# Shaping a nanobody against head completion nuclease

This site on head completion nuclease poses a problem of mixed chemistry. Acidic and basic side chains lie close together, with hydrophobic patches among them and a strand whose backbone is open to hydrogen bonding. A binder has to accommodate all of these at once.

Target sequence: METMGKPMKGVYKPSNPKKYIGNSNQIVYRSGWERRFMIYLDSRETVQRWGSEEIAIKYWNPMKKKVARYFPDFYVEYVKKGGGIKKCLIEIKPHRECSPPKYTKRTKNVMIAESLYAQNTAKWRAAEEFCEDNGLEFRILTEKDLFKNG

Starting nanobody: DVQLVESGGGLVQPGGSLRLSCAASGFTIRGYFMGWFRQAPGKEREFIGAIIGSRGDTYYAVSEKGRFTISRDNSKNTLYLQMNSLRPEDTAVYYCAADPLVELRGQRGDNDYWGQGTLVTVSS

Backbone model:
């Protein structure tokens, strides 16, 4: 099993730039998991259009006590079985970060993890509301989704 | 075309209550971040709280301590601030603000809108 996404930054150059929404010369990835998913979106025949960090959703950041911007990792349009178009916002996140941290003693590291989970939950709640209002699906993909065939 | 007009300010005794209104035109408030701010003389503008999104979740600044309640009436396109147990320290010009919830990349977040403000004076 591959390790979780490593910090890695670069510019992705698509083989199919017409599928990309936005400037296909400025597609930035910030992790190996993001780059892997860009390769998938770029090459998958059912994927019609995609974008990376092209939409910002405003949300209340409960840790900073202010409005902040959330850029979901991807926007995707694809042909589903039966011929319809499905539109999704996608966040890529380690599975362990999708649930509250578990602990018996509240250390500094636990408090940091709780803060991150609270912030992520606020982002995802705002994204879910946006998707519901606009006929989109919001999905969180983890390593279990990205590597299930490997 | 976008306009926010605050009203309901005035002179009130300590311990009293006021309800401020912010009437919006040129957009539908349900799809916006709608917030209340205040600015006392010689001080920085202070965030009070906000009502966000179609679900209408509300959020308040920590210093507020539950005396203020934000609500909205979507049929009147109007935002409200109910202020209770008012103190002299609450004396300020109160502003409402509106900001789109969603932005496309390449559009800066420079499109917030502000009302003219309404003065609240809390004094004996």
């Amino acid at each position: 099993m591959e390790t979780m996404g490593k910090p890695m930054k670069g510019v992705y150059k698509p083989s199919n730039p017409k599928k990309y929404i936005g400037n296909s010369n400025q597609i930035v990835y910030r992790s190996g998991w993001e780059r892997r998913f860009m390769i998938y979106l770029d090459s998958r025949e059912t994927v019609q259009r995609w974008g990376s960090e092209e939409i910002a959703i405003k949300y209340w950041n409960p840790m900073k006590k202010k409005v902040a911007r959330y850029f979901p990792d991807f926007y995707v349009e694809y042909v589903k079985k039966g011929g319809g178009i499905k539109k999704c916002l996608i966040e890529i996140k380690p599975h362990r970060e999708c649930s509250p941290p578990k602990y018996t003693k509240r250390t500094k590291n636990v408090m940091i993890a709780e803060s991150l989970y609270a912030q992520n939950t606020a982002k995802w709640r705002a994204a879910e509301e946006f998707c519901e209002d606009n006929g989109l699906e919001f999905r969180i993909l983890t390593e279990k989704d990205l590597f299930k065939n490997g | 075309d976008v306009q926010l007009v605050e009203s309901g300010g005035g002179l009130v005794q300590p311990g009293g209550s006021l309800r401020l209104s912010c009437a919006a035109s040129g957009f539908t408030i349900r799809g916006y971040f709608m917030g209340w701010f205040r600015q006392a003389p010689g001080k920085e503008r202070e965030f009070i709280g906000a009502i966000i999104g179609s679900r209408g979740d509300t959020y308040y600044a920590v210093s507020e301590k539950g005396r203020f309640t934000i609500s909205r009436d979507n049929s009147k396109n109007t935002l409200y601030l109910q202020m209770n147990s008012l103190r002299p320290e609450d004396t300020a010009v109160y502003y409402c603000a509106a900001d789109p919830l969603v932005e496309l990349r390449g559009q800066r977040g420079d499109n917030d809108y502000w009302g003219q403000g309404t003065l609240v004076t809390v004094s004996s």

All structures and outcomes here are computed, not measured in experiments. Residues are numbered sequentially along each chain, without an antibody numbering scheme. Every mutation is in the binder, and each variant is built from and compared with the running best, initially the starting nanobody.

## CDR3 and CDR2 along the target's strands

The first variant puts tyrosine in place of Arg105 in CDR3. The arginine meets target Glu54 through packing, a salt bridge and a backbone hydrogen bond, and also bonds to the backbone of target Gln26. Predicted binding is worse than that of the running best. No reliable pose emerges, but losing the charge pair is a plausible cause.

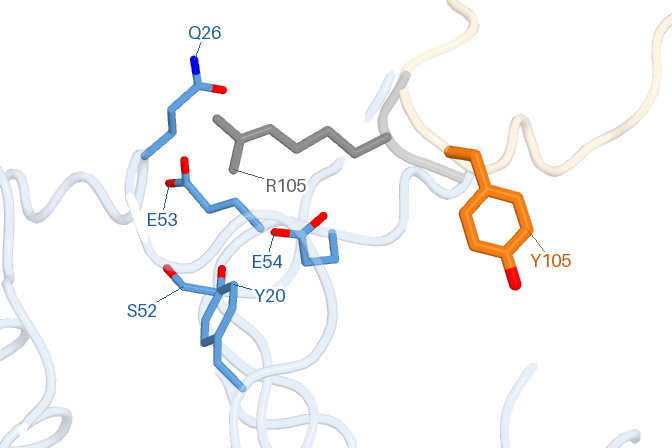
Tyrosine in place of Arg105, overlaid on the earlier pose near target Gln26 and Glu54, with the old side chain gray, the new one orange and target residues blue. Only one of the repeated predictions is pictured each time, with dashes for its possible hydrogen bonds; the discussion ignores those that don't recur across predictions.

The next combines methionine in place of Tyr59 in CDR2 with tyrosine in place of Leu101 and asparagine in place of Arg105 in CDR3. Tyr59 rests on target Trp60, Leu101 pairs backbones with target Lys58, and Arg105 holds target Glu54. These mutations are predicted to render the binder less potent. Its placement is uncertain, and the missing arginine charge is only one possible explanation.

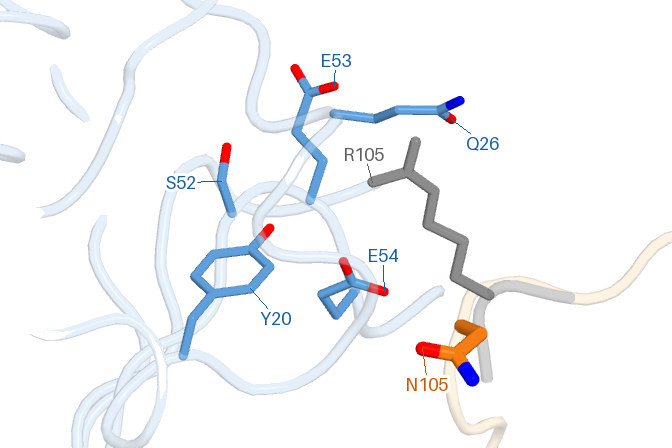
Asparagine in place of Arg105, near target Gln26, Glu53 and Glu54.

Now consider lysine in place of Gly53 and tryptophan in place of Tyr59 in CDR2, plus tyrosine in place of Asp99 in CDR3. The original residues respectively graze target Glu129, lean on target Trp60 and form a salt bridge with target Lys58. The model expects binding to fall. Three larger side chains may crowd the interface, though there is no dependable structure to confirm this.

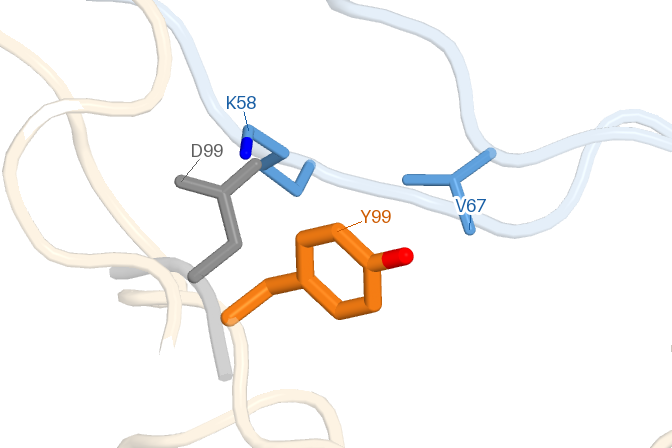
Tyrosine in place of Asp99, near target Lys58 and Val67.

Tyrosine in place of Asp99 returns, now with phenylalanine in place of Leu101. Both original residues contact target Lys58. The change seems to do nothing to predicted binding, so the starting design stays. The pose is unresolved, but the tie suggests that the Asp99 salt bridge is dispensable.

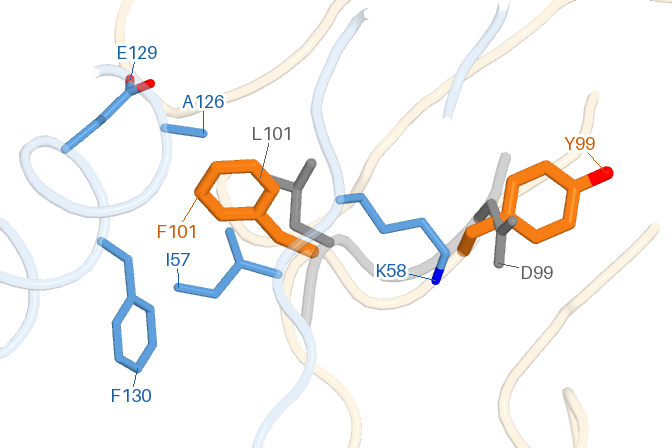
Phenylalanine in place of Leu101 and tyrosine in place of Asp99, near target Ile57, Lys58 and Phe130.

## Around target Phe130, Trp60 and the charged helix

Valine in place of Gly56 in CDR2 comes with glycine in place of Val102 in CDR3. Gly56 has no lasting target contact, while Val102 sits against target Phe130. Judged against the running best, the pair confers diminished predicted binding. The new contacts are unknown; removing a hydrophobic side chain or restricting a flexible glycine position could each be costly.

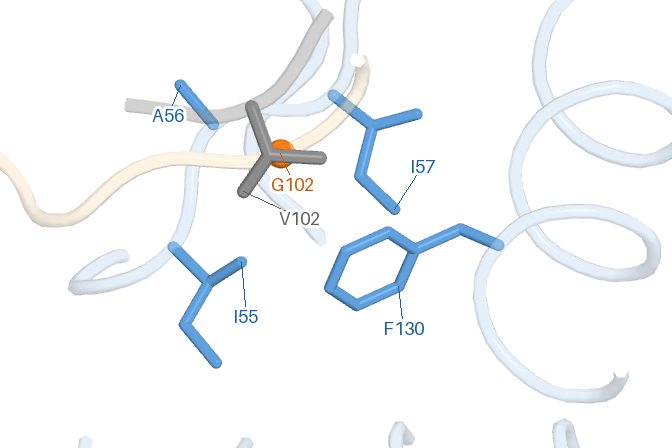
Glycine in place of Val102, near target Ile55, Ile57 and Phe130.

A variant confined to CDR2 has alanine in place of Gly53, glycine in place of Ser54 and alanine in place of Tyr59. Gly53 brushes target Glu129, Ser54 hydrogen bonds to target Glu129 and Asp133, and Tyr59 meets target Trp60. Modelled binding is worse than that of the running best. No clear pose results, but the lost serine hydroxyl and aromatic ring are reasonable suspects.

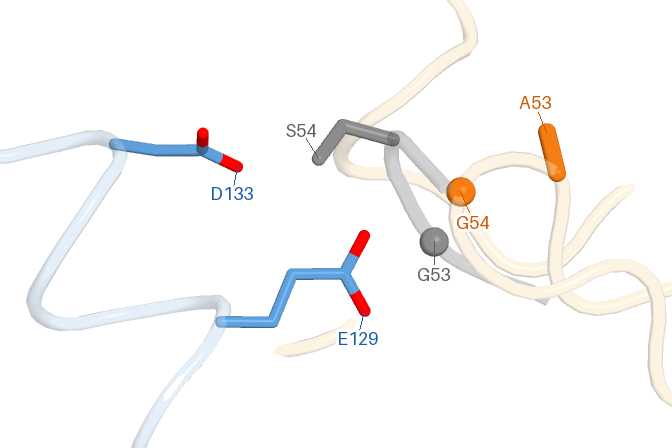
Glycine in place of Ser54 and alanine in place of Gly53, near target Glu129 and Asp133.

Isoleucine in place of Tyr59, on its own, changes a residue that lies against target Trp60. This is predicted to render the binder less potent. Although the variant cannot be placed with confidence, the result suggests that hydrophobicity alone is insufficient here. A short, branched side chain may lack tyrosine's reach and flat face.

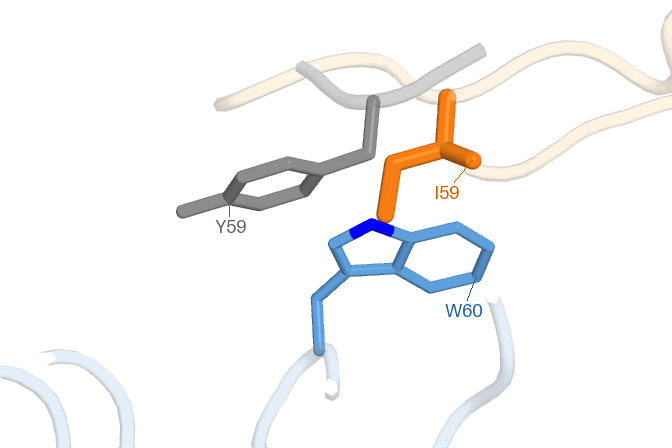
Isoleucine in place of Tyr59, beside target Trp60.

Next come tyrosine in place of Asp57 in CDR2 and phenylalanine in place of Glu103 in CDR3. Asp57 forms a salt bridge with target Arg125; Glu103 forms them with target Lys58 and Arg69 and pairs backbones with target Ala56. The model expects binding to fall. With no trustworthy pose, one can only infer that a bulky ring may suit one or both charged surroundings poorly.

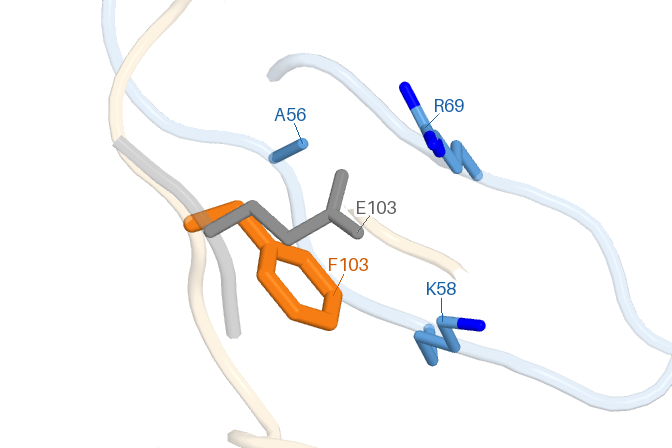
Phenylalanine in place of Glu103, near target Ala56, Lys58 and Arg69.

Another variant carries threonine in place of Gly53, glutamine in place of Tyr59 and isoleucine in place of Val102. The original residues lie by target Glu129, Trp60 and Phe130, respectively. The change seems to hurt predicted binding. The geometry is unsettled, and although the loss fits the other Tyr59 replacements, either accompanying mutation could contribute.

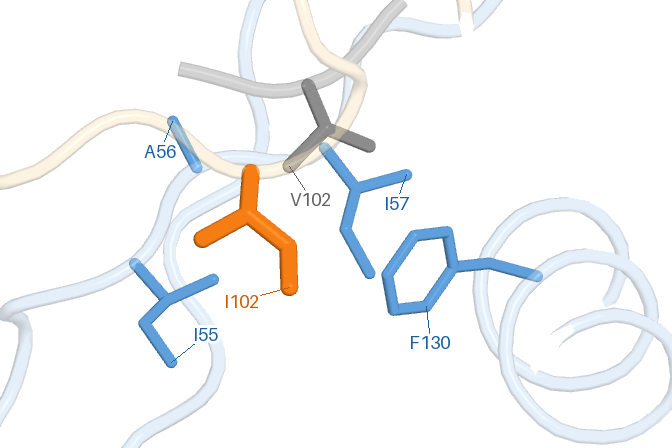
Isoleucine in place of Val102, near target Ile55, Ile57 and Phe130.

Tyrosine in place of Ser54 is joined by tyrosine in place of Leu101 and glutamine in place of Gly109. Ser54 bonds to target Glu129 and Asp133, Leu101 bonds to the backbone of target Lys58, and Gly109 in CDR3 has no regular partner. Judged against the running best, the set confers diminished computed binding. No firm pose is found, though tyrosine may be too large for the serine's place beside the helix.

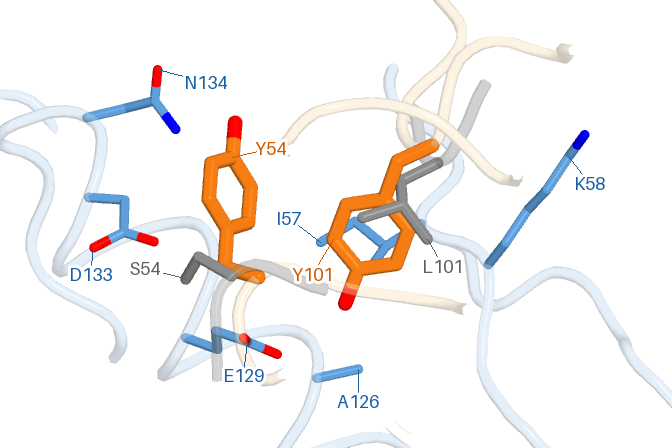
Tyrosines in place of Leu101 and Ser54, near target Lys58, Glu129 and Asp133.

Now take arginine in place of Asp57 and glutamine in place of Asp99. The aspartates form salt bridges with target Arg125 and Lys58, respectively. Predicted binding is better than that of the running best, and both mutations are carried forward.

Binder Arg57 forms a salt bridge with target Glu129, despite the like charge of target Arg125 nearby, and Gln99 still lies against target Lys58. Binder Arg55 gains a salt bridge to target Asp133, and binder Arg108 meets target Arg69. Meanwhile, binder Ile52 leaves target Trp60, and Ser54 loses its bonds to target Glu129. A more positive CDR2 probably suits this largely acidic helix, but the two mutations cannot be credited separately.

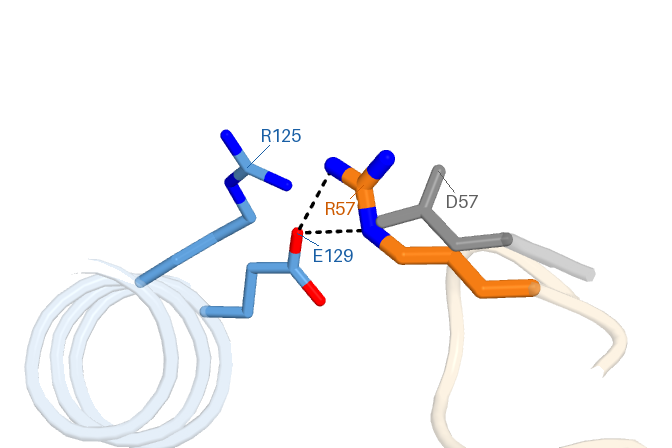
Arginine in place of Asp57, near target Arg125 and Glu129.

## The strand edge at target Glu54 and Ala56

The next variant has proline in place of Thr28 in CDR1, with threonine in place of Glu103 and aspartate in place of Gly106 in CDR3. Only Glu103 has steady contacts: its backbone bond to target Ala56 and salt bridges to target Lys58 and Arg69. The mutations are predicted to render the binder more potent, and all three join the running best.

Thr103 keeps the backbone bond without the salt bridges, while Pro28 and Asp106 make no persistent contact. Binder Pro100 loses its bond to target Lys58, and binder Arg108 leaves target Arg69. These contacts do not explain the gain.

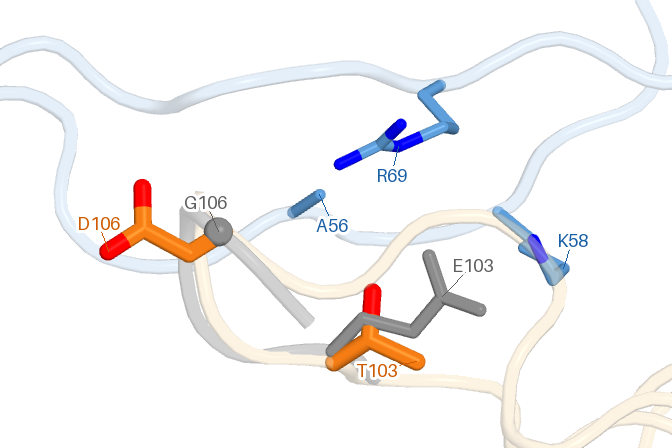
Threonine in place of Glu103 and aspartate in place of Gly106, with target Ala56, Lys58 and Arg69.

Within CDR3, threonine in place of Leu101 accompanies valine in place of Leu104 and tyrosine in place of Arg105. Leu101 pairs backbones with target Lys58, and Leu104 skims target Glu54 and Arg69. Arg105 holds target Glu54 and now also contacts target Phe71 and Arg69. The model expects binding to fall sharply. There is no reliable pose, but losing Arg105 probably contributes, since the same mutation alone weakens the starting design's predicted binding.

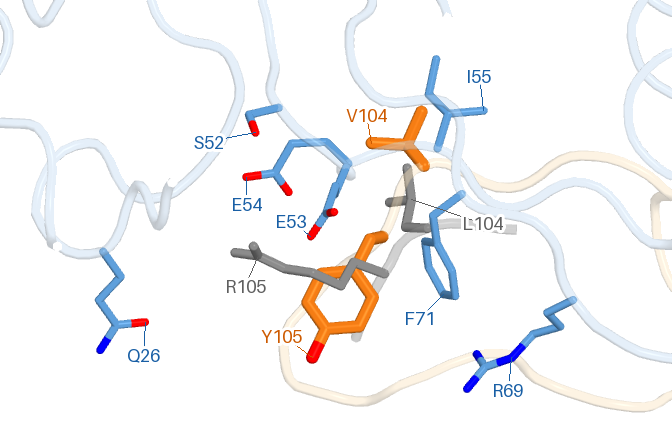
Tyrosine in place of Arg105 and valine in place of Leu104, near target Glu54, Arg69 and Phe71.

## Beside target Lys58 and Val67

In CDR1, valine in place of Phe33 changes a residue that rests on target Val67. This seems to help predicted binding greatly, and the variant becomes the running best.

Val33 touches both Val67 and Lys58 of the target. Binder Leu101 now packs against that lysine, Pro100 regains its bond to it, and Ile52 returns to target Trp60, although Arg55 loses its salt bridge to target Asp133. The smaller side chain plausibly lets the neighbouring loops settle closer.

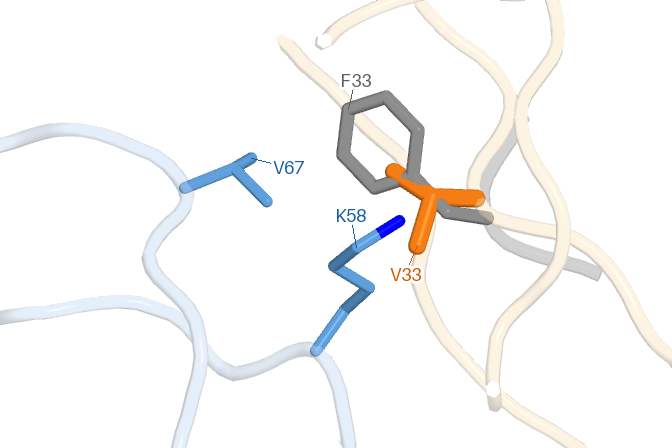
Valine in place of Phe33, beside target Lys58 and Val67.

Isoleucine in place of Gln99 is paired with serine in place of Arg108 in CDR3. Gln99 packs against and hydrogen bonds to target Lys58, while Arg108 has no stable contact. Judged against the running best, the pair confers no clear change in predicted binding and is not kept. Ile99 retains the packing, and binder Thr103 gains a hydrogen bond to target Lys58, perhaps offsetting the one lost.

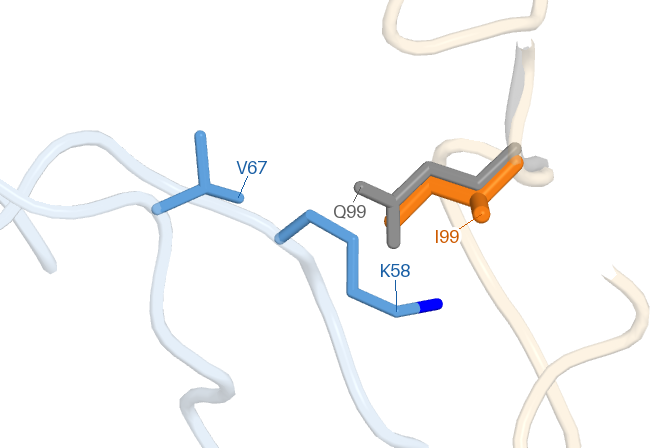
Isoleucine in place of Gln99, near target Lys58 and Val67.

## The whole interface

The best design overall carries Pro28, Val33, Arg57, Gln99, Thr103 and Asp106. It is predicted to bind far better than the start, with a confidently modelled interface.

Final sequence: DVQLVESGGGLVQPGGSLRLSCAASGFPIRGYVMGWFRQAPGKEREFIGAIIGSRGRTYYAVSEKGRFTISRDNSKNTLYLQMNSLRPEDTAVYYCAAQPLVTLRDQRGDNDYWGQGTLVTVSS

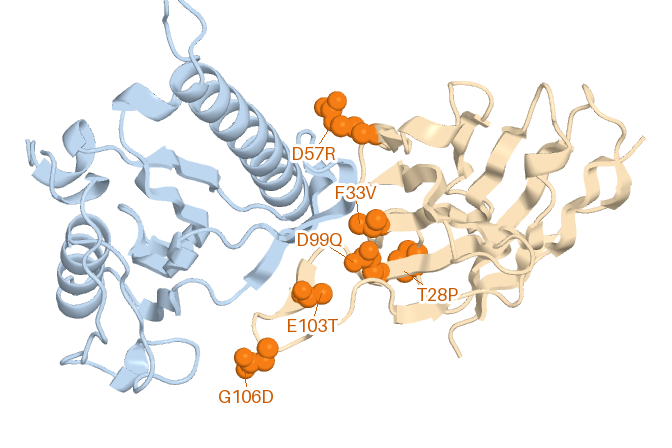
The final complex, with the target pale blue, the binder pale orange and side chains that differ from the start as orange spheres.

The predictions favor a CDR3 whose backbone at positions 101, 103 and 105 pairs with target Lys58, Ala56 and Glu54. They favor arginine at 105, matching the charge of target Glu54, and valine at 102 against target Ile55, Ile57 and Phe130. Around target Lys58, close packing appears more useful than salt bridges: a small hydrophobic residue is preferred at binder position 33, glutamine or isoleucine serves at 99, and threonine suffices at 103.

In CDR2, the favored design offers Ser54, Arg55 and Arg57 to target Asp133, Glu132 and Glu129, while binder Tyr59, Ile52 and framework Phe47 gather around target Trp60. The clearest things to avoid are replacing Arg105 or Tyr59 and keeping a bulky phenylalanine at 33. More tentatively, because these mutations occur only in combinations, the predictions also favor leaving binder Gly53, Ser54, Gly56 and Val102 unchanged.